# Substitutions in a minibinder against a Streptomyces pyridoxamine 5'-phosphate oxidase family protein

Target sequence: MKSDPAVTTPSSPAVSMPGRQMEELSADEALQLLGTVELGRIVFTRHALPAVRPVNHLLDAGDIIVQVQDGSTLAAVLAAQGDAGVVVAYEADVIDQGERLGWSVVATGYATVVTAPSEIERYGHLLQPWVEGTASGAIRIRPDIVTGFRLRESST

Starting binder: QSALDIFKDALAEHKEGKDVDLKEIIKSFPRVTRRQLLLELYDFVAEQDDPELKRIYDESVADFNQ

The two are predicted to dock like this:
Amino acid sequence: MKSDPAVTTPSSPAVSMPGRQMEELSADEALQLLGTVELGRIVFTRHALPAVRPVNHLLDAGDIIVQVQDGSTLAAVLAAQGDAGVVVAYEADVIDQGERLGWSVVATGYATVVTAPSEIERYGHLLQPWVEGTASGAIRIRPDIVTGFRLRESST
Amino acid sequence: QSALDIFKDALAEHKEGKDVDLKEIIKSFPRVTRRQLLLELYDFVAEQDDPELKRIYDESVADFNQ
């Protein structure tokens, strides 16, 4: 039994349409957005606890390349694992806190140390260290699971 | 058209003797795009036997790091 009362929403105030929707991103869209920024956060396990570090990144053919400082806790965790790598998550976002619009992306996959000399040179010139004076290396995160969302106005 | 395609077209014009400033073309891109371009150009420049192109690349990387 169809009824027209369902098309009339009686409780909508005049400003009830602030207009936000959360839209899930495809893996490809999420990875593309990750490539439009330079800063993210790597999440890894250290002594059975989660650790989070802000880092600079770039994308190379769908892989996330992250600068790591020699002697850091992250470098030590990765060096101990060798070619086996470590499961990490990598998050980047652009969210305007006032407008509550933007996007957030998380990529999950294995991280390994970049060891090929030509790749070390290529990445090393383009990933600037955050802290002066410390030699730096690069790690490669191969995204296995990429998720994300966009906050947008839902206007008409 | 990618930043790489734009640069390669400009390089072809430069090699024809046209007044094209390759360093300024690289600098015209936003920082994230410029980094991506320089990343992609690494292998291309290494494959060229072109000392002027190598110098332009090296100077562009140095400028990026400033």

All structures and effects on binding were computed, and none was measured experimentally.

## 1. Positions 13, 32, 35 and 64

E13→A/V32→M/R35→Q/F64→Y made predicted binding much stronger. The hydroxyl of Y64, in helix 4, added a hydrogen bond to target E38 while the ring stayed against target L126. In helix 3, Q35 kept only target L58, giving up arginine's salt bridge to target E38 and hydrogen bond to the target H57 backbone. M32, like valine, lay against target T36 and E38, and position 13 remained outside the interface. Binder Y42 and Y57 both gained contact with target H125, Y57 with a hydrogen bond. The new contacts plausibly outweighed the losses, although no single substitution could be credited. All four were carried forward.

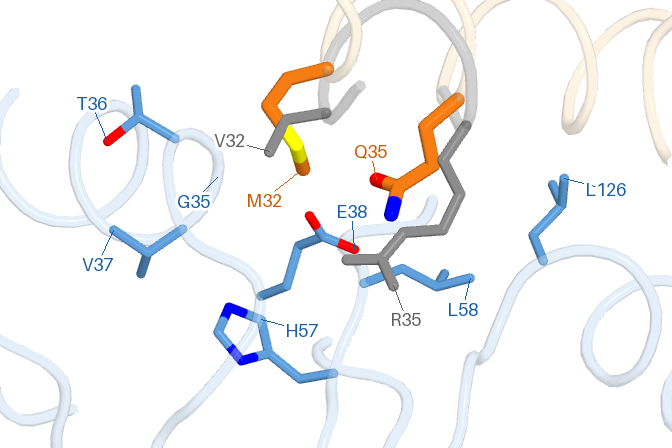
R35→Q and V32→M near target T36, E38, H57 and L58, with old side chains gray, new ones orange and target residues blue. These views use one predicted model apiece and draw its polar contacts as dashes; the discussion ignores those that don't recur across predictions.

## 2. Positions 36, 38, 39 and 65

With Q36→I/L38→F/L39→K/N65→S, the modelled grip on the target loosened sharply, and no reliable binding pose emerged. Binder L39 had nestled among target L58, D60, R122, Y123 and L126, where lysine may have disturbed a close, partly hydrophobic fit. Isoleucine could not reproduce the side-chain hydrogen bond from binder Q36 to the target L59 backbone.

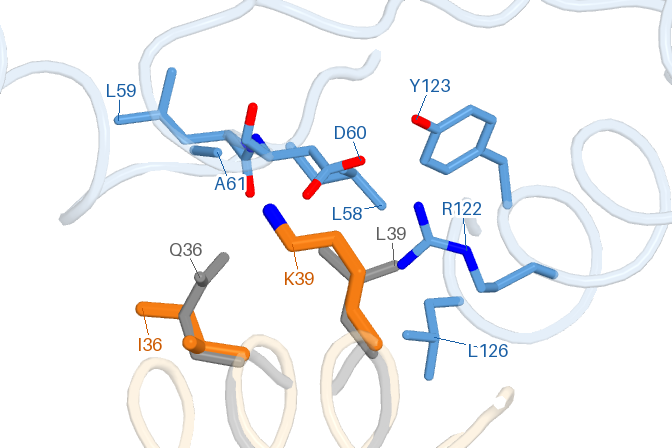
L39→K and Q36→I laid onto the earlier pose, near target L58, L59, R122 and Y123.

## 3. Positions 23, 35, 42 and 64

The K23→L/Q35→L/Y42→F/Y64→F variant, built from the running best, was predicted to be a much weaker binder. Removing the hydroxyls at binder positions 42 and 64 eliminated the hydrogen bonds to target E121 and E38, respectively. Binder F42 and Y57 also lost target H125. L35 added contact with target L126, apparently too little to compensate, and position 23 stayed clear of the target.

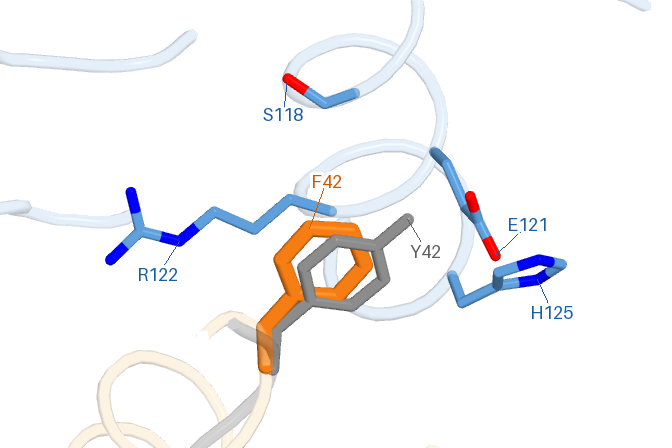
Y42→F beside target S118, E121, R122 and H125.

## 4. Positions 42 and 61

In the calculations, Y42→F/V61→L appeared to compromise binding severely. F42 again lost the hydrogen bond to target E121 and the contact with target H125, from which binder Y57 also separated. The larger L61 reached target L126 as well as H125, and binder N65 gained hydrogen bonds to target Q128. The tyrosine contacts therefore seemed to matter more than these additions.

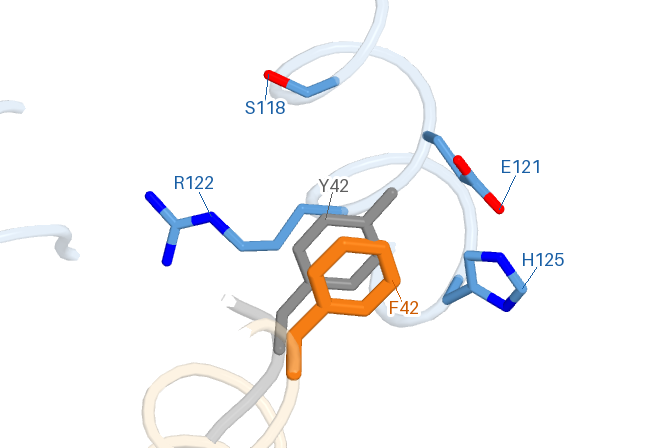
Y42→F with target E121, R122 and H125.

## 5. Positions 36, 42, 61 and 64

Q36→F/Y42→D/V61→S/Y64→W made predicted binding far weaker and left the binder's placement uncertain. Aspartate at position 42 removed the ring that had lain against target R122 and H125, and could have been repelled by target E121. The side chains that had hydrogen-bonded to target L59 and E38, binder Q36 and Y64, were replaced as well.

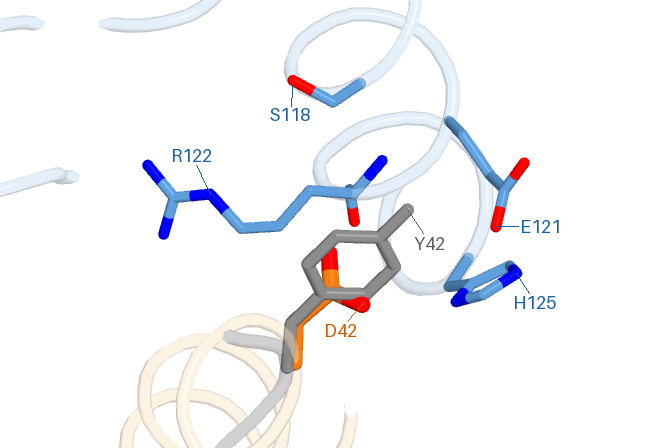
Y42→D superimposed on the earlier pose, near target E121, R122 and H125.

## 6. Positions 42 and 61

The computed grip of the Y42→R/V61→I variant loosened greatly, with no dependable pose. Arginine could in principle pair with target E121, but it lacked tyrosine's ring and would sit near the positive charge of target R122. Its effect could not be separated from that of enlarging binder V61 next to target H125.

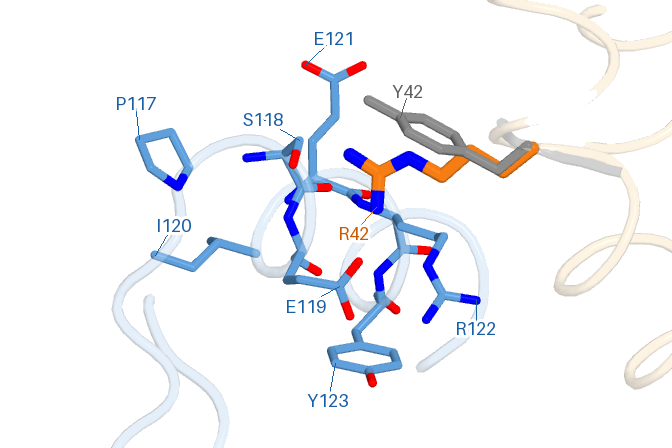
Y42→R placed on the earlier pose, near target S118, E121 and R122.

## 7. Positions 32, 35, 61 and 64

The M32→N/Q35→R/V61→I/Y64→L variant was modelled as a far weaker binder than the running best. R35 recovered its salt bridge to target E38 and its bond to the target H57 backbone, N32 hydrogen-bonded to the backbone of target G35 and T36, and I61 reached target L126. However, L64 could not hydrogen-bond to target E38 and only grazed target L126. Binder L38, L39 and Y42 also lost interactions with target L126, R122 and H125, respectively. The added polar contacts apparently did not offset a poorer fit along this target helix.

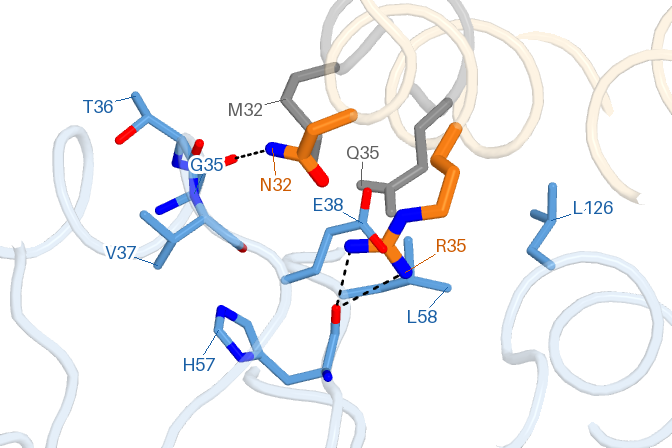
Q35→R and M32→N near target G35, T36, E38 and H57.

## 8. Positions 31, 35, 39 and 57

R31→Y/Q35→N/L39→M/Y57→N appeared to undermine predicted binding heavily, and the complex could not be modelled with confidence. Tyrosine lacked the charge behind binder R31's salt bridge to target E38, and N57 lacked the ring that had met target H125. Methionine kept position 39 hydrophobic but changed its shape. Any of these could have contributed.

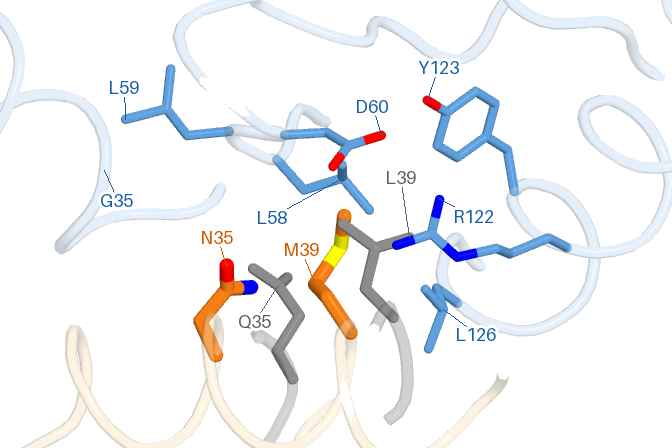
L39→M and Q35→N near target L58, D60, R122 and L126.

## 9. Positions 31, 42, 61 and 64

R31→Y/Y42→I/V61→S/Y64→A made computed binding much weaker, leaving no well-defined pose. The variant removed both binder partners of target E38, R31 and Y64, along with the hydroxyl that had bonded to target E121. Losing so much support at these glutamates was a plausible cause.

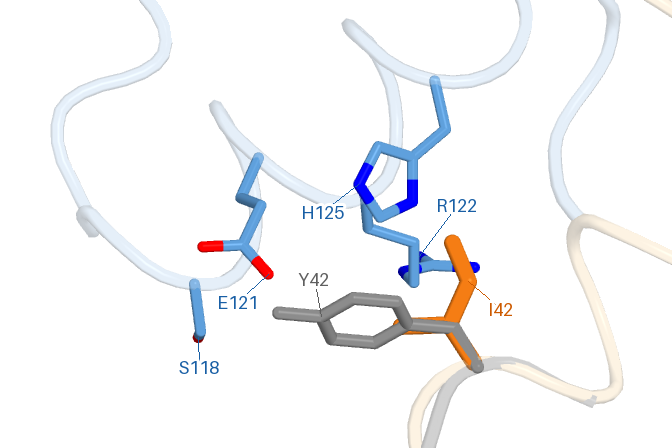
Y42→I overlaid on the earlier pose, near target E121, R122 and H125.

## 10. Positions 11 and 46

With L11→Y/A46→K, the predicted grip on the target tightened. Neither position 11 in helix 1 nor position 46 in helix 3 touched the target consistently, before or after, so the contacts did not explain the gain. Both substitutions joined the running best.

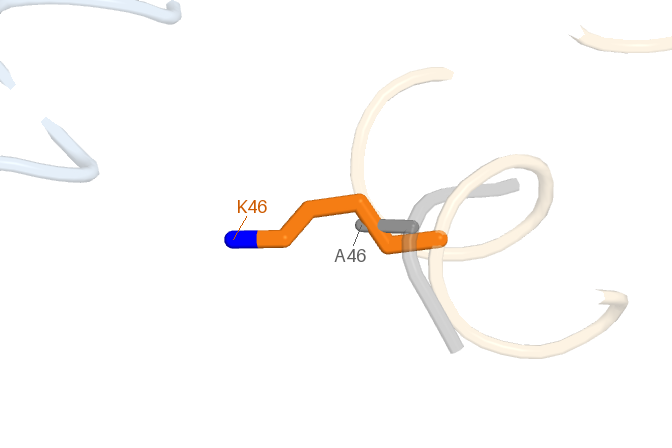
A46→K, with no target residue close enough to be drawn.

## 11. Positions 4, 5, 29 and 49

The L4→F/D5→E/F29→Y/D49→G variant, built from the updated running best, was predicted to be the stronger binder. Positions 4 and 5 lay in helix 1 and positions 29 and 49 in loops, all without persistent target contact in either design. An effect on the binder's own fold was possible but not established. All four were retained.

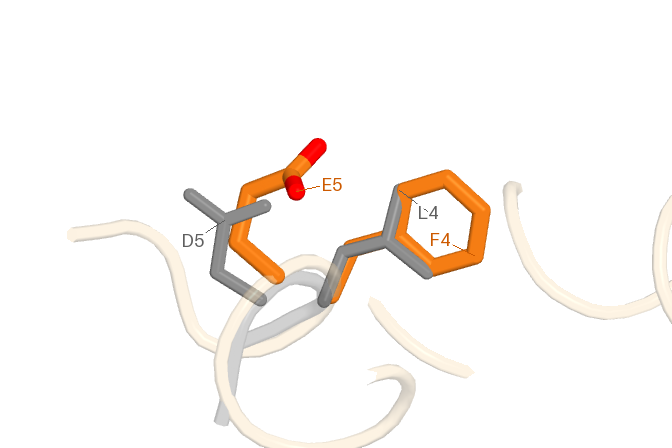
L4→F and D5→E, with no target residue near enough to be shown.

## 12. Positions 31 and 42

In the model, R31→Q/Y42→H appeared to impair binding substantially. Neutral Q31 lost the salt bridge to target E38, and binder Y64 lost its hydrogen bond to the same glutamate. The smaller H42 ring retained only target R122, releasing target E121 and H125. Binder K46 formed a salt bridge with target E121, which apparently did not make up for these losses.

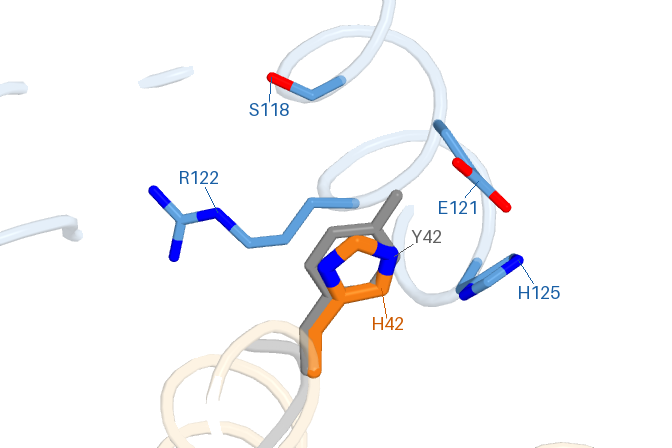
Y42→H beside target E121, R122 and H125.

## 13. Positions 32, 35, 38 and 57

M32→I/Q35→M/L38→V/Y57→L made predicted binding far weaker, and no trustworthy pose was found. Binder Q35 had by then been only marginally in contact with the target. L57 could not hydrogen-bond to target H125 as tyrosine had, and the shorter V38 may have fallen short of target L126. Isoleucine and valine also favor helices less than the residues they replaced.

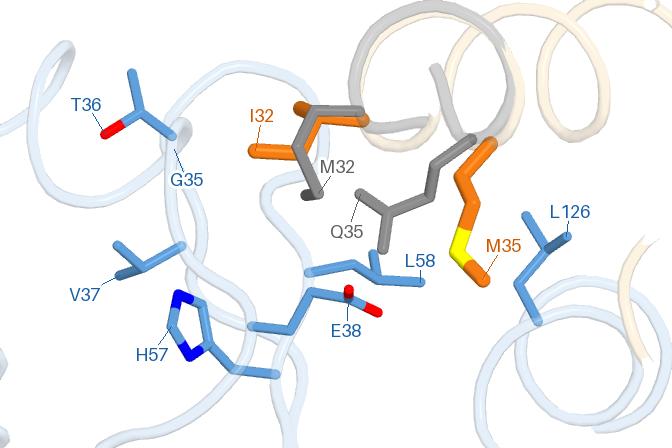
M32→I and Q35→M laid onto the earlier pose, near target T36, E38 and L58.

## 14. Positions 36, 42, 46 and 61

The modelled grip of the Q36→R/Y42→S/K46→R/V61→F variant loosened markedly, and its position on the target was unresolved. Serine kept a hydroxyl at position 42 but was probably too short to bridge target E121 and H125. Phenylalanine may have crowded target H125, where binder V61 had rested. Binder K46 had only brushed target S118.

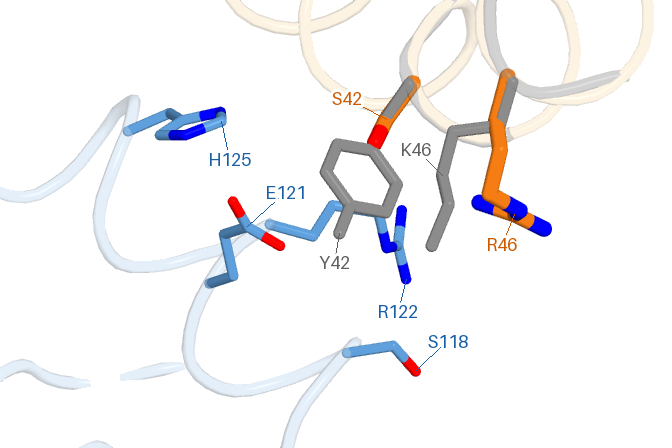
Y42→S and K46→R set on the earlier pose, near target S118, E121 and R122.

## 15. Positions 38, 39, 42 and 64

The L38→F/L39→I/Y42→L/Y64→I variant was computed to bind much more weakly than the running best and had no reliable pose. All four new side chains were hydrophobic, but those at 42 and 64 could not hydrogen-bond to target E121 and E38. F38 and I39 also reshaped the surface facing target L126. Hydrophobicity alone seemed insufficient.

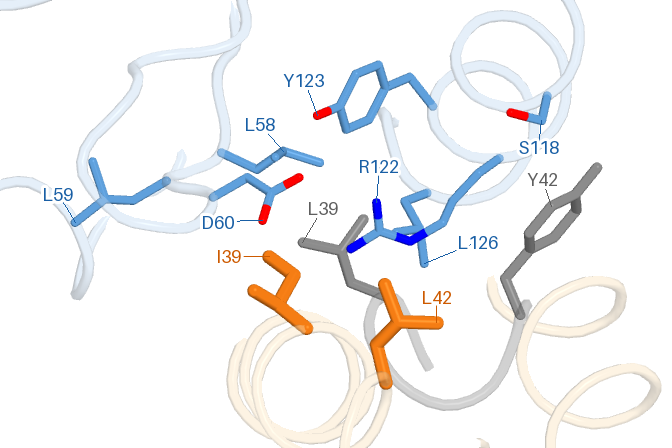
L39→I and Y42→L near target L58, D60, R122 and L126.

## 16. Positions 39 and 42

L39→V/Y42→F appeared to weaken predicted binding greatly, with no settled pose. The earlier F42 variants had at least kept a defined pose, which suggested that shortening binder L39, between target L58 and Y123, added to the cost of the missing hydroxyl. The accompanying substitutions differed, so this remained an inference.

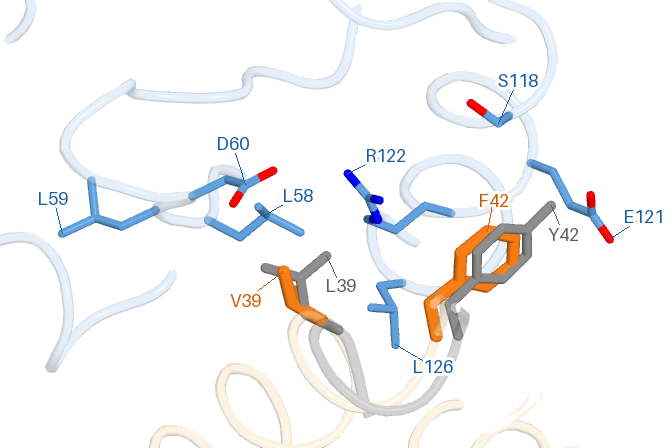
L39→V and Y42→F near target L58, E121, R122 and L126.

## Final design and preferences of the target

The best design was variant 11, which combined the substitutions of variants 1, 10 and 11. Its interface was modelled with confidence, and it was predicted to bind far more strongly than the starting design.

Final binder: QSAFEIFKDAYAAHKEGKDVDLKEIIKSYPRMTRQQLLLELYDFVKEQGDPELKRIYDESVADYNQ

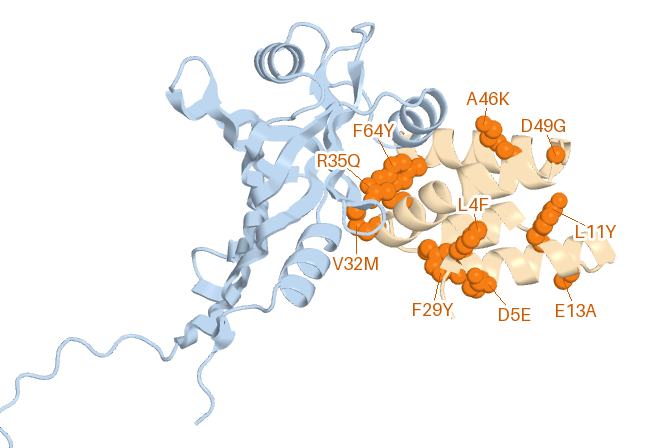
The whole final complex, with the target pale blue, the binder pale orange and side chains that differ from the start as orange spheres.

The predictions favored an interface carried by binder helices 3 and 4, with a hydrophobic center and polar partners around it. Leucines at 38 and 39 met target L126, with L39 also lying against target L58, R122 and Y123. Tyrosines at 42, 57 and 64 each combined ring contact with a hydrogen bond, to target E121, H125 and E38, respectively. Binder R31 supplied a positive charge for target E38, Q36 and N65 bonded to the target backbone, M32 covered target T36, and a compact V61 sat against target H125.

The predictions disfavored replacing the three tyrosines, reshaping the central leucines or removing the charge at 31, and extra contacts elsewhere did not rescue such variants. Because every variant combined substitutions, these preferences were inferred from recurring patterns. After variant 1, the only predicted gains came from positions without steady target contact, with the interface residues left intact.